# Engineering a nanobody against a Streptomyces crystallin domain protein

The target was a beta/gamma crystallin domain-containing protein from Streptomyces.

Target sequence: MARRLTRPAEDRRAFVIDHVECRGGENFLKIWSHSDGRDSVDCYANRGRTDFGGWWVDRISTGNNDLIYYDENGDSVKIERWHDITFPNRPPKVTAIEIL

Starting nanobody, numbered sequentially along the chain: EVQLVESGGGLVEAGGSLRLSCVASGLDFDDYNMAWFRQVPGQEREFVSHISWSGSIIYYADSVKGRFTISRDNAKNAMYLQMNELKPDDTAVYYCAAKEIIDYRALGRRGDYFWGQGTQVTVSS

Every structure and binding outcome described here was computed rather than measured.

## Candidate 1: Tyr104Trp

Tyr104, in the nanobody's CDR3, formed a backbone hydrogen bond with target Lys78, lay against Ile79, His83 and Ile85, and hydrogen-bonded to His83. With tryptophan there, predicted affinity probably rose above that of the starting design, and this candidate became the parent for further changes.

Trp104 kept the backbone bond and the packing, although the hydrogen bond to His83 disappeared, as did one between binder Tyr59 and target Thr95. The larger ring may have covered this mostly nonpolar patch more fully.

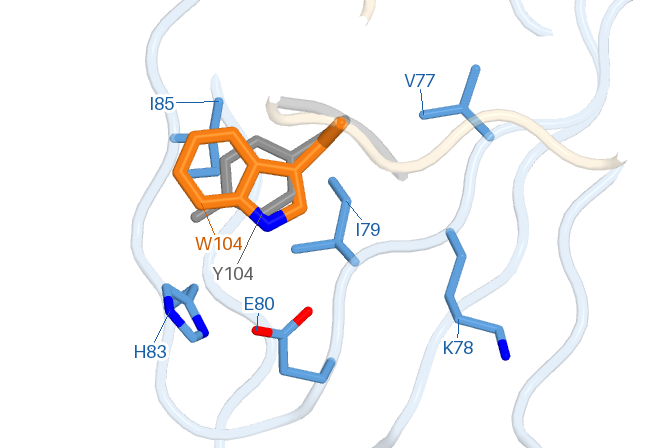
Tyr104Trp, with the old side chain in gray, the new one in orange, and target residues including Lys78, Ile79, His83 and Ile85 in blue. Dashes in these pictures mark polar contacts in a single prediction; the text follows the consensus of the predictions, so the two can differ.

## Candidate 2: Ser56Asp

Ser56, in CDR2, hydrogen-bonded to target Glu98. In the predictions, Ser56Asp was likely a wash, and the parent was retained.

Asp56 gave up the hydrogen bond and placed a negative charge near the glutamate. Both would ordinarily be unfavorable, so the contacts did not explain this tolerance.

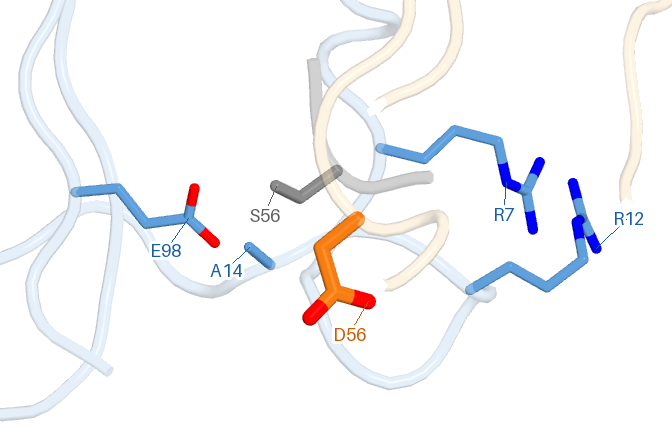
Ser56Asp with target Arg7, Arg12, Ala14 and Glu98.

## Candidate 3: Ile102Asn

Ile102, in CDR3, rested against target Asp75, and its backbone hydrogen-bonded to the backbones of Ser76 and Lys78. After Ile102Asn, the modelled interface was plausibly far less stable, and the change was dropped.

No reliable binding pose emerged. Isoleucine branches close to the backbone and favors an extended chain, so it may have supported pairing with the target strand in a way that polar asparagine could not.

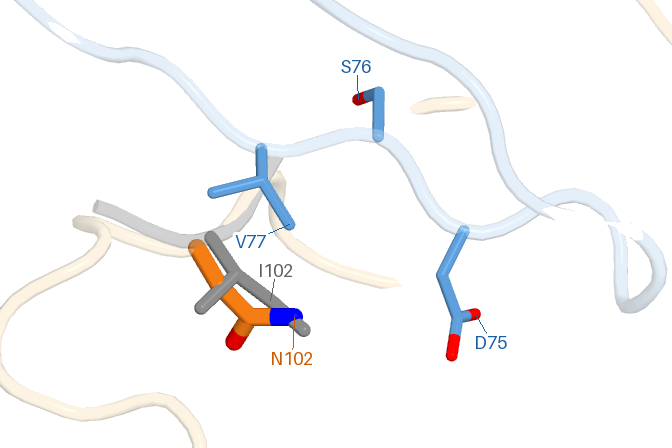
Ile102Asn beside target Asp75, Ser76 and Val77.

## Candidate 4: Ile58Pro

Ile58, in CDR2, had no consistent contact with the target. Predicted affinity for the Ile58Pro variant went down sharply, so isoleucine stayed.

The variant could not be placed on the target with confidence. Proline restricts the backbone and lacks an amide hydrogen, and it may have distorted the segment that presented the neighboring CDR2 residues.

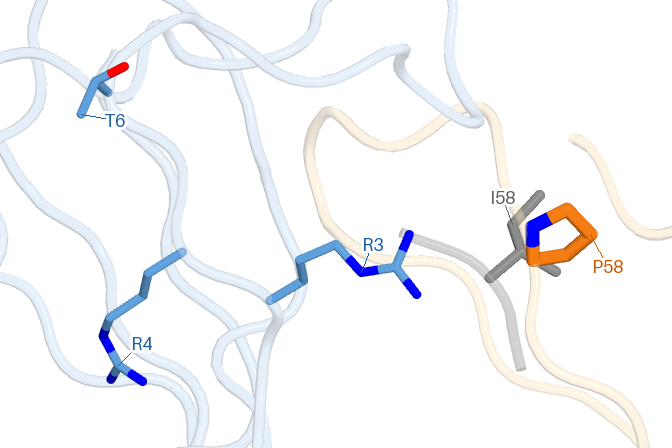
Ile58Pro with target Arg3, Arg4 and Thr6.

## Candidate 5: Lys99Met

Lys99, in CDR3, formed a salt bridge with target Asp75. The computed verdict on Lys99Met was that it bound worse, and the parent stood.

The way this variant would sit on the target was uncertain. Methionine is similar to lysine in length but carries no charge, which suggested that the lost salt bridge mattered.

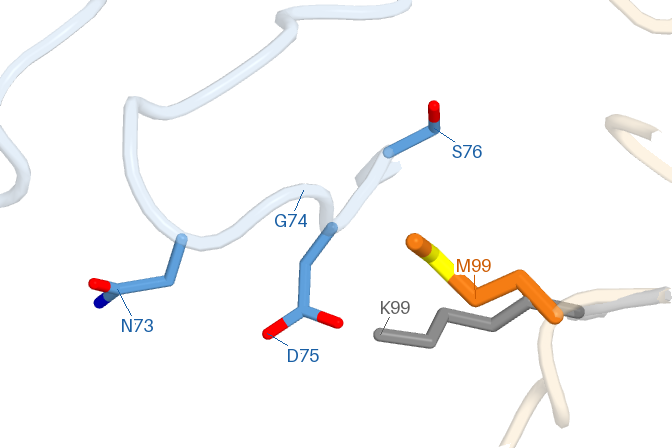
Lys99Met, laid onto the parent's pose, with target Asn73, Gly74, Asp75 and Ser76.

## Candidate 6: Ser56Phe

This change put an aromatic ring in place of the CDR2 serine that hydrogen-bonded to target Glu98. The Ser56Phe variant showed improved predicted binding and became the parent.

The pose shifted, and Phe56 settled against target Arg49, Thr50, Tyr70 and Ala96. Binder Trp53 gained packing with Tyr70, while binder Ile57 lost its contact with Arg49. Covering this stretch of the target's strands was probably worth more than the serine's hydrogen bond.

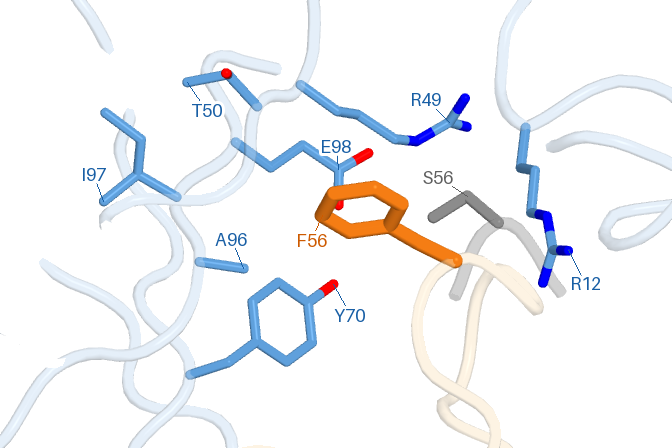
Ser56Phe among target residues including Arg49, Thr50, Tyr70, Ala96 and Glu98.

## Candidate 7: Gly111Asn

Gly111, in CDR3, made no lasting contact with the target. The Gly111Asn variant's computed affinity probably stayed level with the parent's, and the candidate was set aside.

Asn111 only grazed target Asp75. The pose moved, and binder Phe56 lost its packing against Thr50, Tyr70 and Ala96. The contacts did not reveal why that loss carried no evident cost.

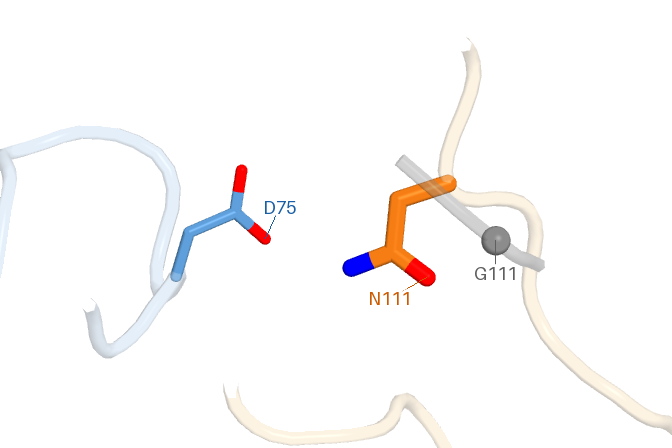
Gly111Asn with target Asp75.

## Candidate 8: Phe56Met

In the parent, Phe56 of CDR2 lay across target Arg49, Thr50, Tyr70 and Ala96. Phe56Met was likely a setback for predicted binding, so phenylalanine was kept.

In a shifted pose, Met56 touched target Phe15, Arg49 and Glu98, and its backbone hydrogen-bonded to Arg49. Binder Ser54 gained a hydrogen bond to Glu98 and Ile57 regained contact with Arg49, but Trp53 lost its packing with target Tyr70. A flexible chain apparently suited the surface around Tyr70 less well than a flat, rigid ring.

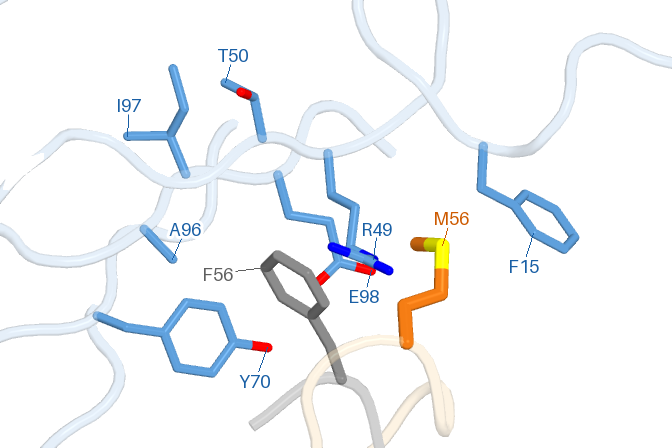
Phe56Met with target residues including Phe15, Arg49, Tyr70 and Glu98.

## Candidate 9: Trp104Ile

Trp104, in CDR3, shared a backbone hydrogen bond with target Lys78 and pressed against Lys78, Ile79, His83 and Ile85. With isoleucine in its place, the modelled interface was plausibly much less stable, and the change was rejected.

The prediction yielded no dependable pose. Nonpolar character alone seemed insufficient here, perhaps because a short, branched side chain could not span the patch that the indole ring covered.

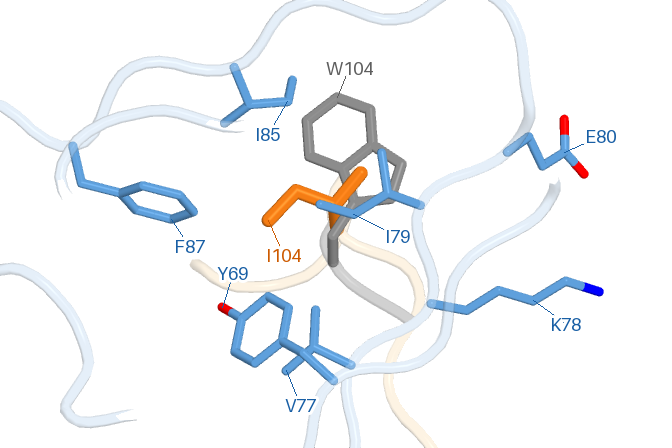
Trp104Ile with target residues including Lys78, Ile79, Ile85 and Phe87.

## Candidate 10: Tyr59Arg

Tyr59, in CDR2, made only glancing contact with target Asp71, Gly74 and Thr95. Predicted affinity for the Tyr59Arg variant went up, and it became the parent.

Arg59 merely brushed target Glu72, Asn73 and Gly74. Binder Ser54 gained a hydrogen bond to target Arg49, while binder Trp53 and Phe56 lost packing with Tyr70 and Thr50, respectively. A positive charge may have complemented this acidic part of the target, although no salt bridge appeared to confirm that reading.

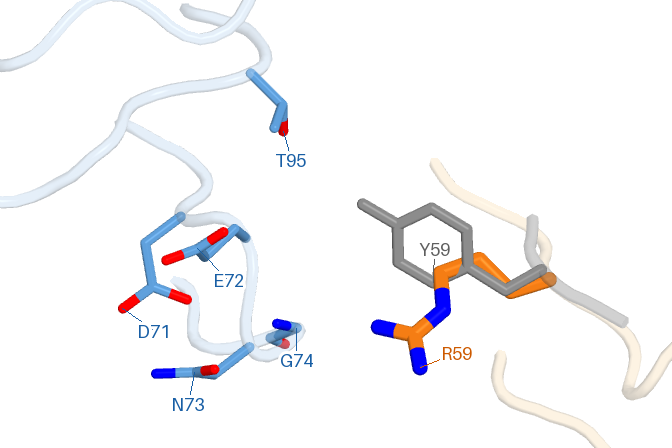
Tyr59Arg with target Asp71, Glu72, Asn73, Gly74 and Thr95.

## Candidate 11: Ser54Glu

Ser54, in CDR2, now hydrogen-bonded to target Arg49. For Ser54Glu, the prediction was worse binding, and serine remained.

Glu54 sat near target Glu98, and binder Phe56 lost contact with Tyr70 and Ala96. Repulsion between the two glutamates may have disturbed the loop's packing.

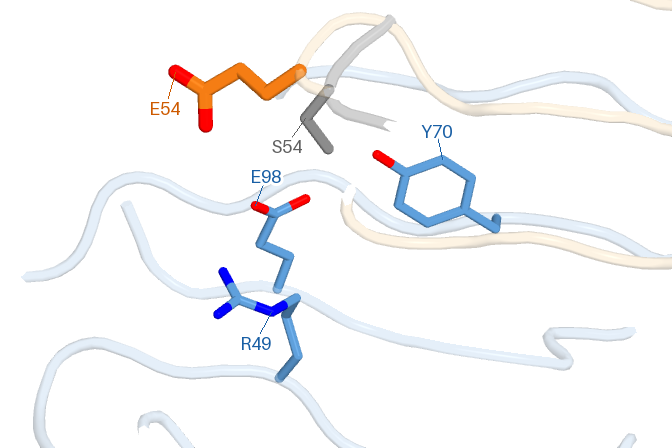
Ser54Glu beside target Arg49, Tyr70 and Glu98.

## Candidate 12: Gly111Asn

Gly111 of CDR3, still without a consistent target contact, was again replaced by asparagine, this time in a parent carrying Arg59. The variant showed improved binding in the predictions and became the parent.

Asn111 made no steady contact either, so the interface offered no explanation, though an effect on the shape of CDR3 was possible. The contrast with candidate 7 suggested that the value of a change can depend on the surrounding sequence.

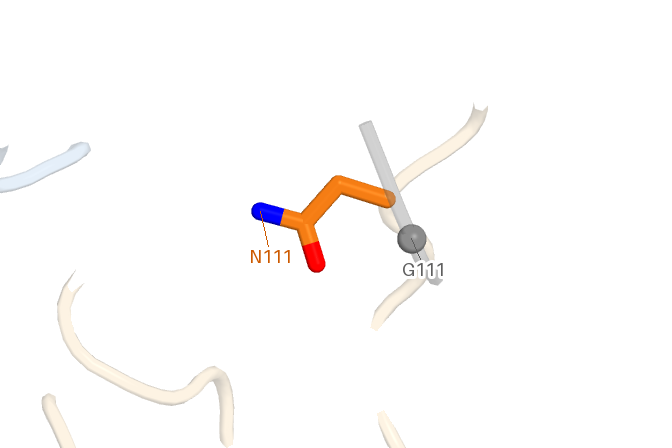
Gly111Asn, with no target residue near enough to be drawn.

## Candidate 13: Arg105Trp

Arg105, in CDR3, formed a salt bridge with target Glu80 and a hydrogen bond with His83. The Arg105Trp variant's predicted affinity probably sank far below the parent's, and the change was discarded.

Trp105 found no stable partner on the target. Binder Trp53 gained packing with target Ile68, and binder Asp103 formed a salt bridge with Lys78, but these apparently could not replace the arginine's polar interactions.

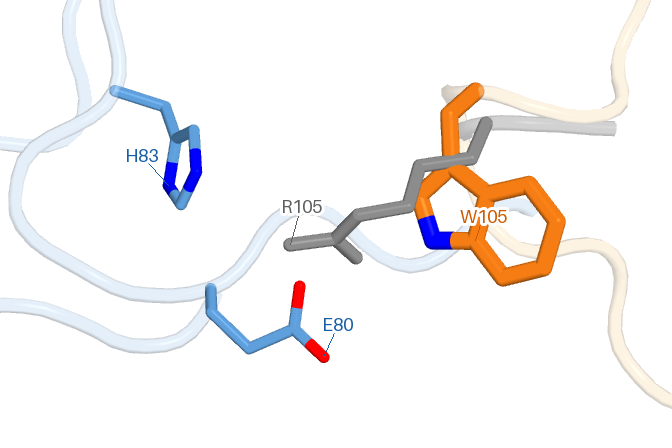
Arg105Trp with target Glu80 and His83.

## Candidate 14: Ile57Ser

Ile57, in CDR2, leaned on target Tyr70. By the predictions, Ile57Ser was likely a major setback, and isoleucine was retained.

Ser57 still touched Tyr70. Binder Trp53 gained contact with target Ile68 and binder Arg59 hydrogen-bonded to the backbone of Glu72, while Ser54 lost its bond to target Arg49. A small polar side chain probably buried much less of the tyrosine ring, even though the contact persisted.

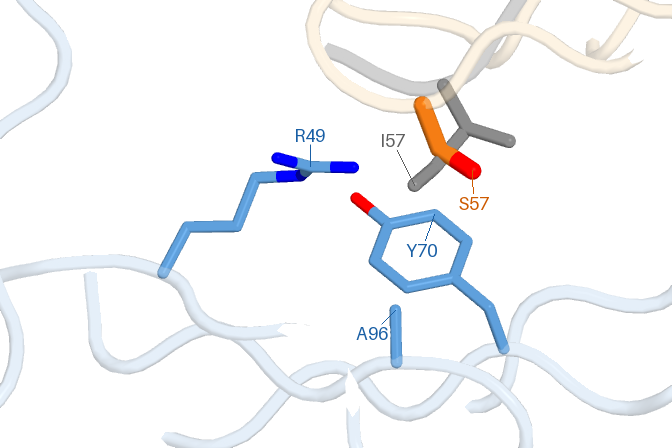
Ile57Ser with target Arg49, Tyr70 and Ala96.

## Candidate 15: Trp104Tyr

This change restored the original CDR3 tyrosine in place of Trp104, which paired with the backbone of target Lys78 and covered Lys78, Ile79, His83 and Ile85. The computed interface was plausibly far less stable afterward, so tryptophan stayed.

Tyr104 kept the backbone bond and hydrogen-bonded to His83, but no longer packed against Lys78. Binder Phe56 gained contact with target Glu98. As in candidate 1, the broader ring seemed more valuable than the hydrogen bond, although these modest differences did not account for the size of the loss.

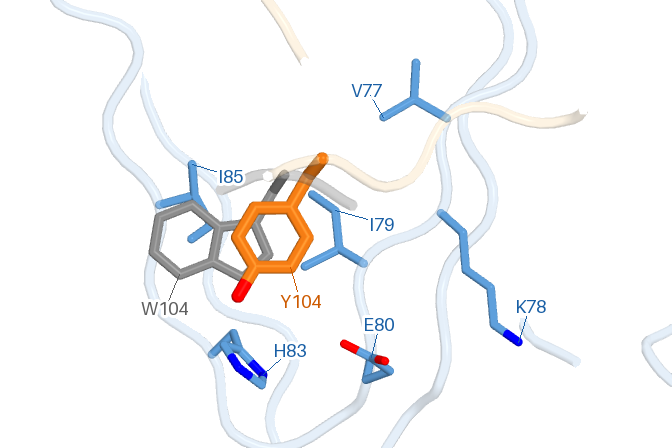
Trp104Tyr with target residues including Lys78, Ile79, His83 and Ile85.

## Candidate 16: Arg105Phe

Phenylalanine replaced the CDR3 arginine that paired with target Glu80 and hydrogen-bonded to His83. Predicted affinity for the Arg105Phe variant went down steeply, and the parent was kept.

Phe105 lay against His83 but could form no salt bridge. Binder Trp104 gained contact with target Phe87 while losing its packing with Lys78 and His83, and binder Leu107 parted from Val77. Together with candidate 13, this suggested that aromatic bulk could not substitute for arginine's charge and hydrogen bonding.

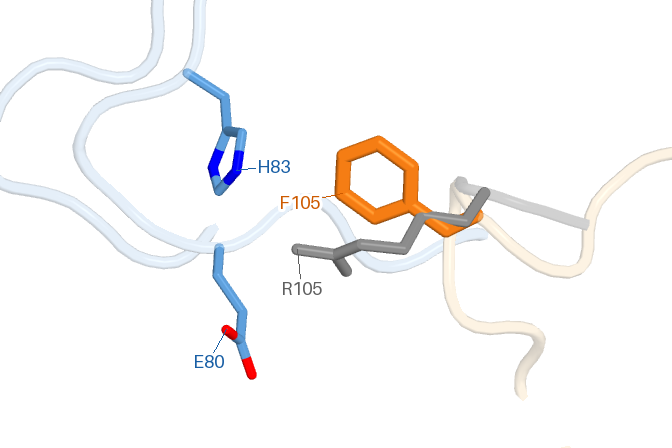
Arg105Phe with target Glu80 and His83.

## The final design

The best design was candidate 12, which carried Ser56Phe, Tyr59Arg, Tyr104Trp and Gly111Asn. It was predicted to bind far better than the starting nanobody, and its interface was modelled with confidence.

Final sequence: EVQLVESGGGLVEAGGSLRLSCVASGLDFDDYNMAWFRQVPGQEREFVSHISWSGFIIRYADSVKGRFTISRDNAKNAMYLQMNELKPDDTAVYYCAAKEIIDWRALGRRNDYFWGQGTQVTVSS

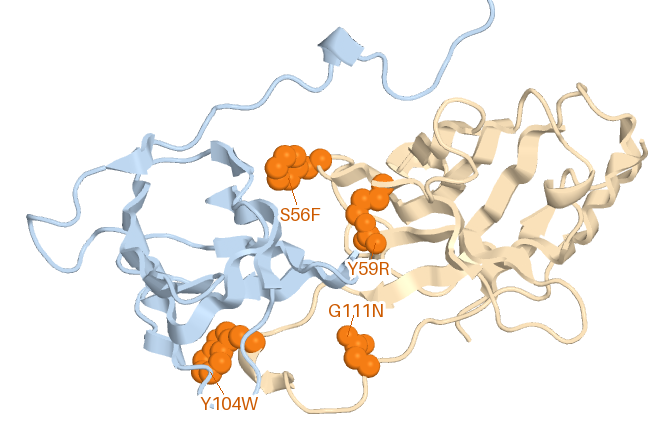
The whole final complex, with the target in pale blue, the binder in pale orange, and side chains that differ from the start as orange spheres.

## What the target wanted from a binder

The predictions favored a CDR3 that paired its backbone with target Ser76 and Lys78, with isoleucine at binder position 102 and a broad tryptophan ring at 104 over target Ile79, His83 and Ile85. Positive side chains flanked this segment, with binder Lys99 meeting target Asp75 and binder Arg105 meeting Glu80.

In CDR2, they favored an aromatic ring at 56 and nonpolar bulk at 57 around target Tyr70, along with a small, neutral hydrogen-bonding residue at 54. Binder Arg59 helped, as did Asn111 once Arg59 was present, though neither had a clear structural explanation.

The predictions argued against removing the binder's positive charges at 99 or 105, shrinking the side chain at 104, placing small polar residues at 57 or 102, putting an acid at 54, or introducing proline at 58.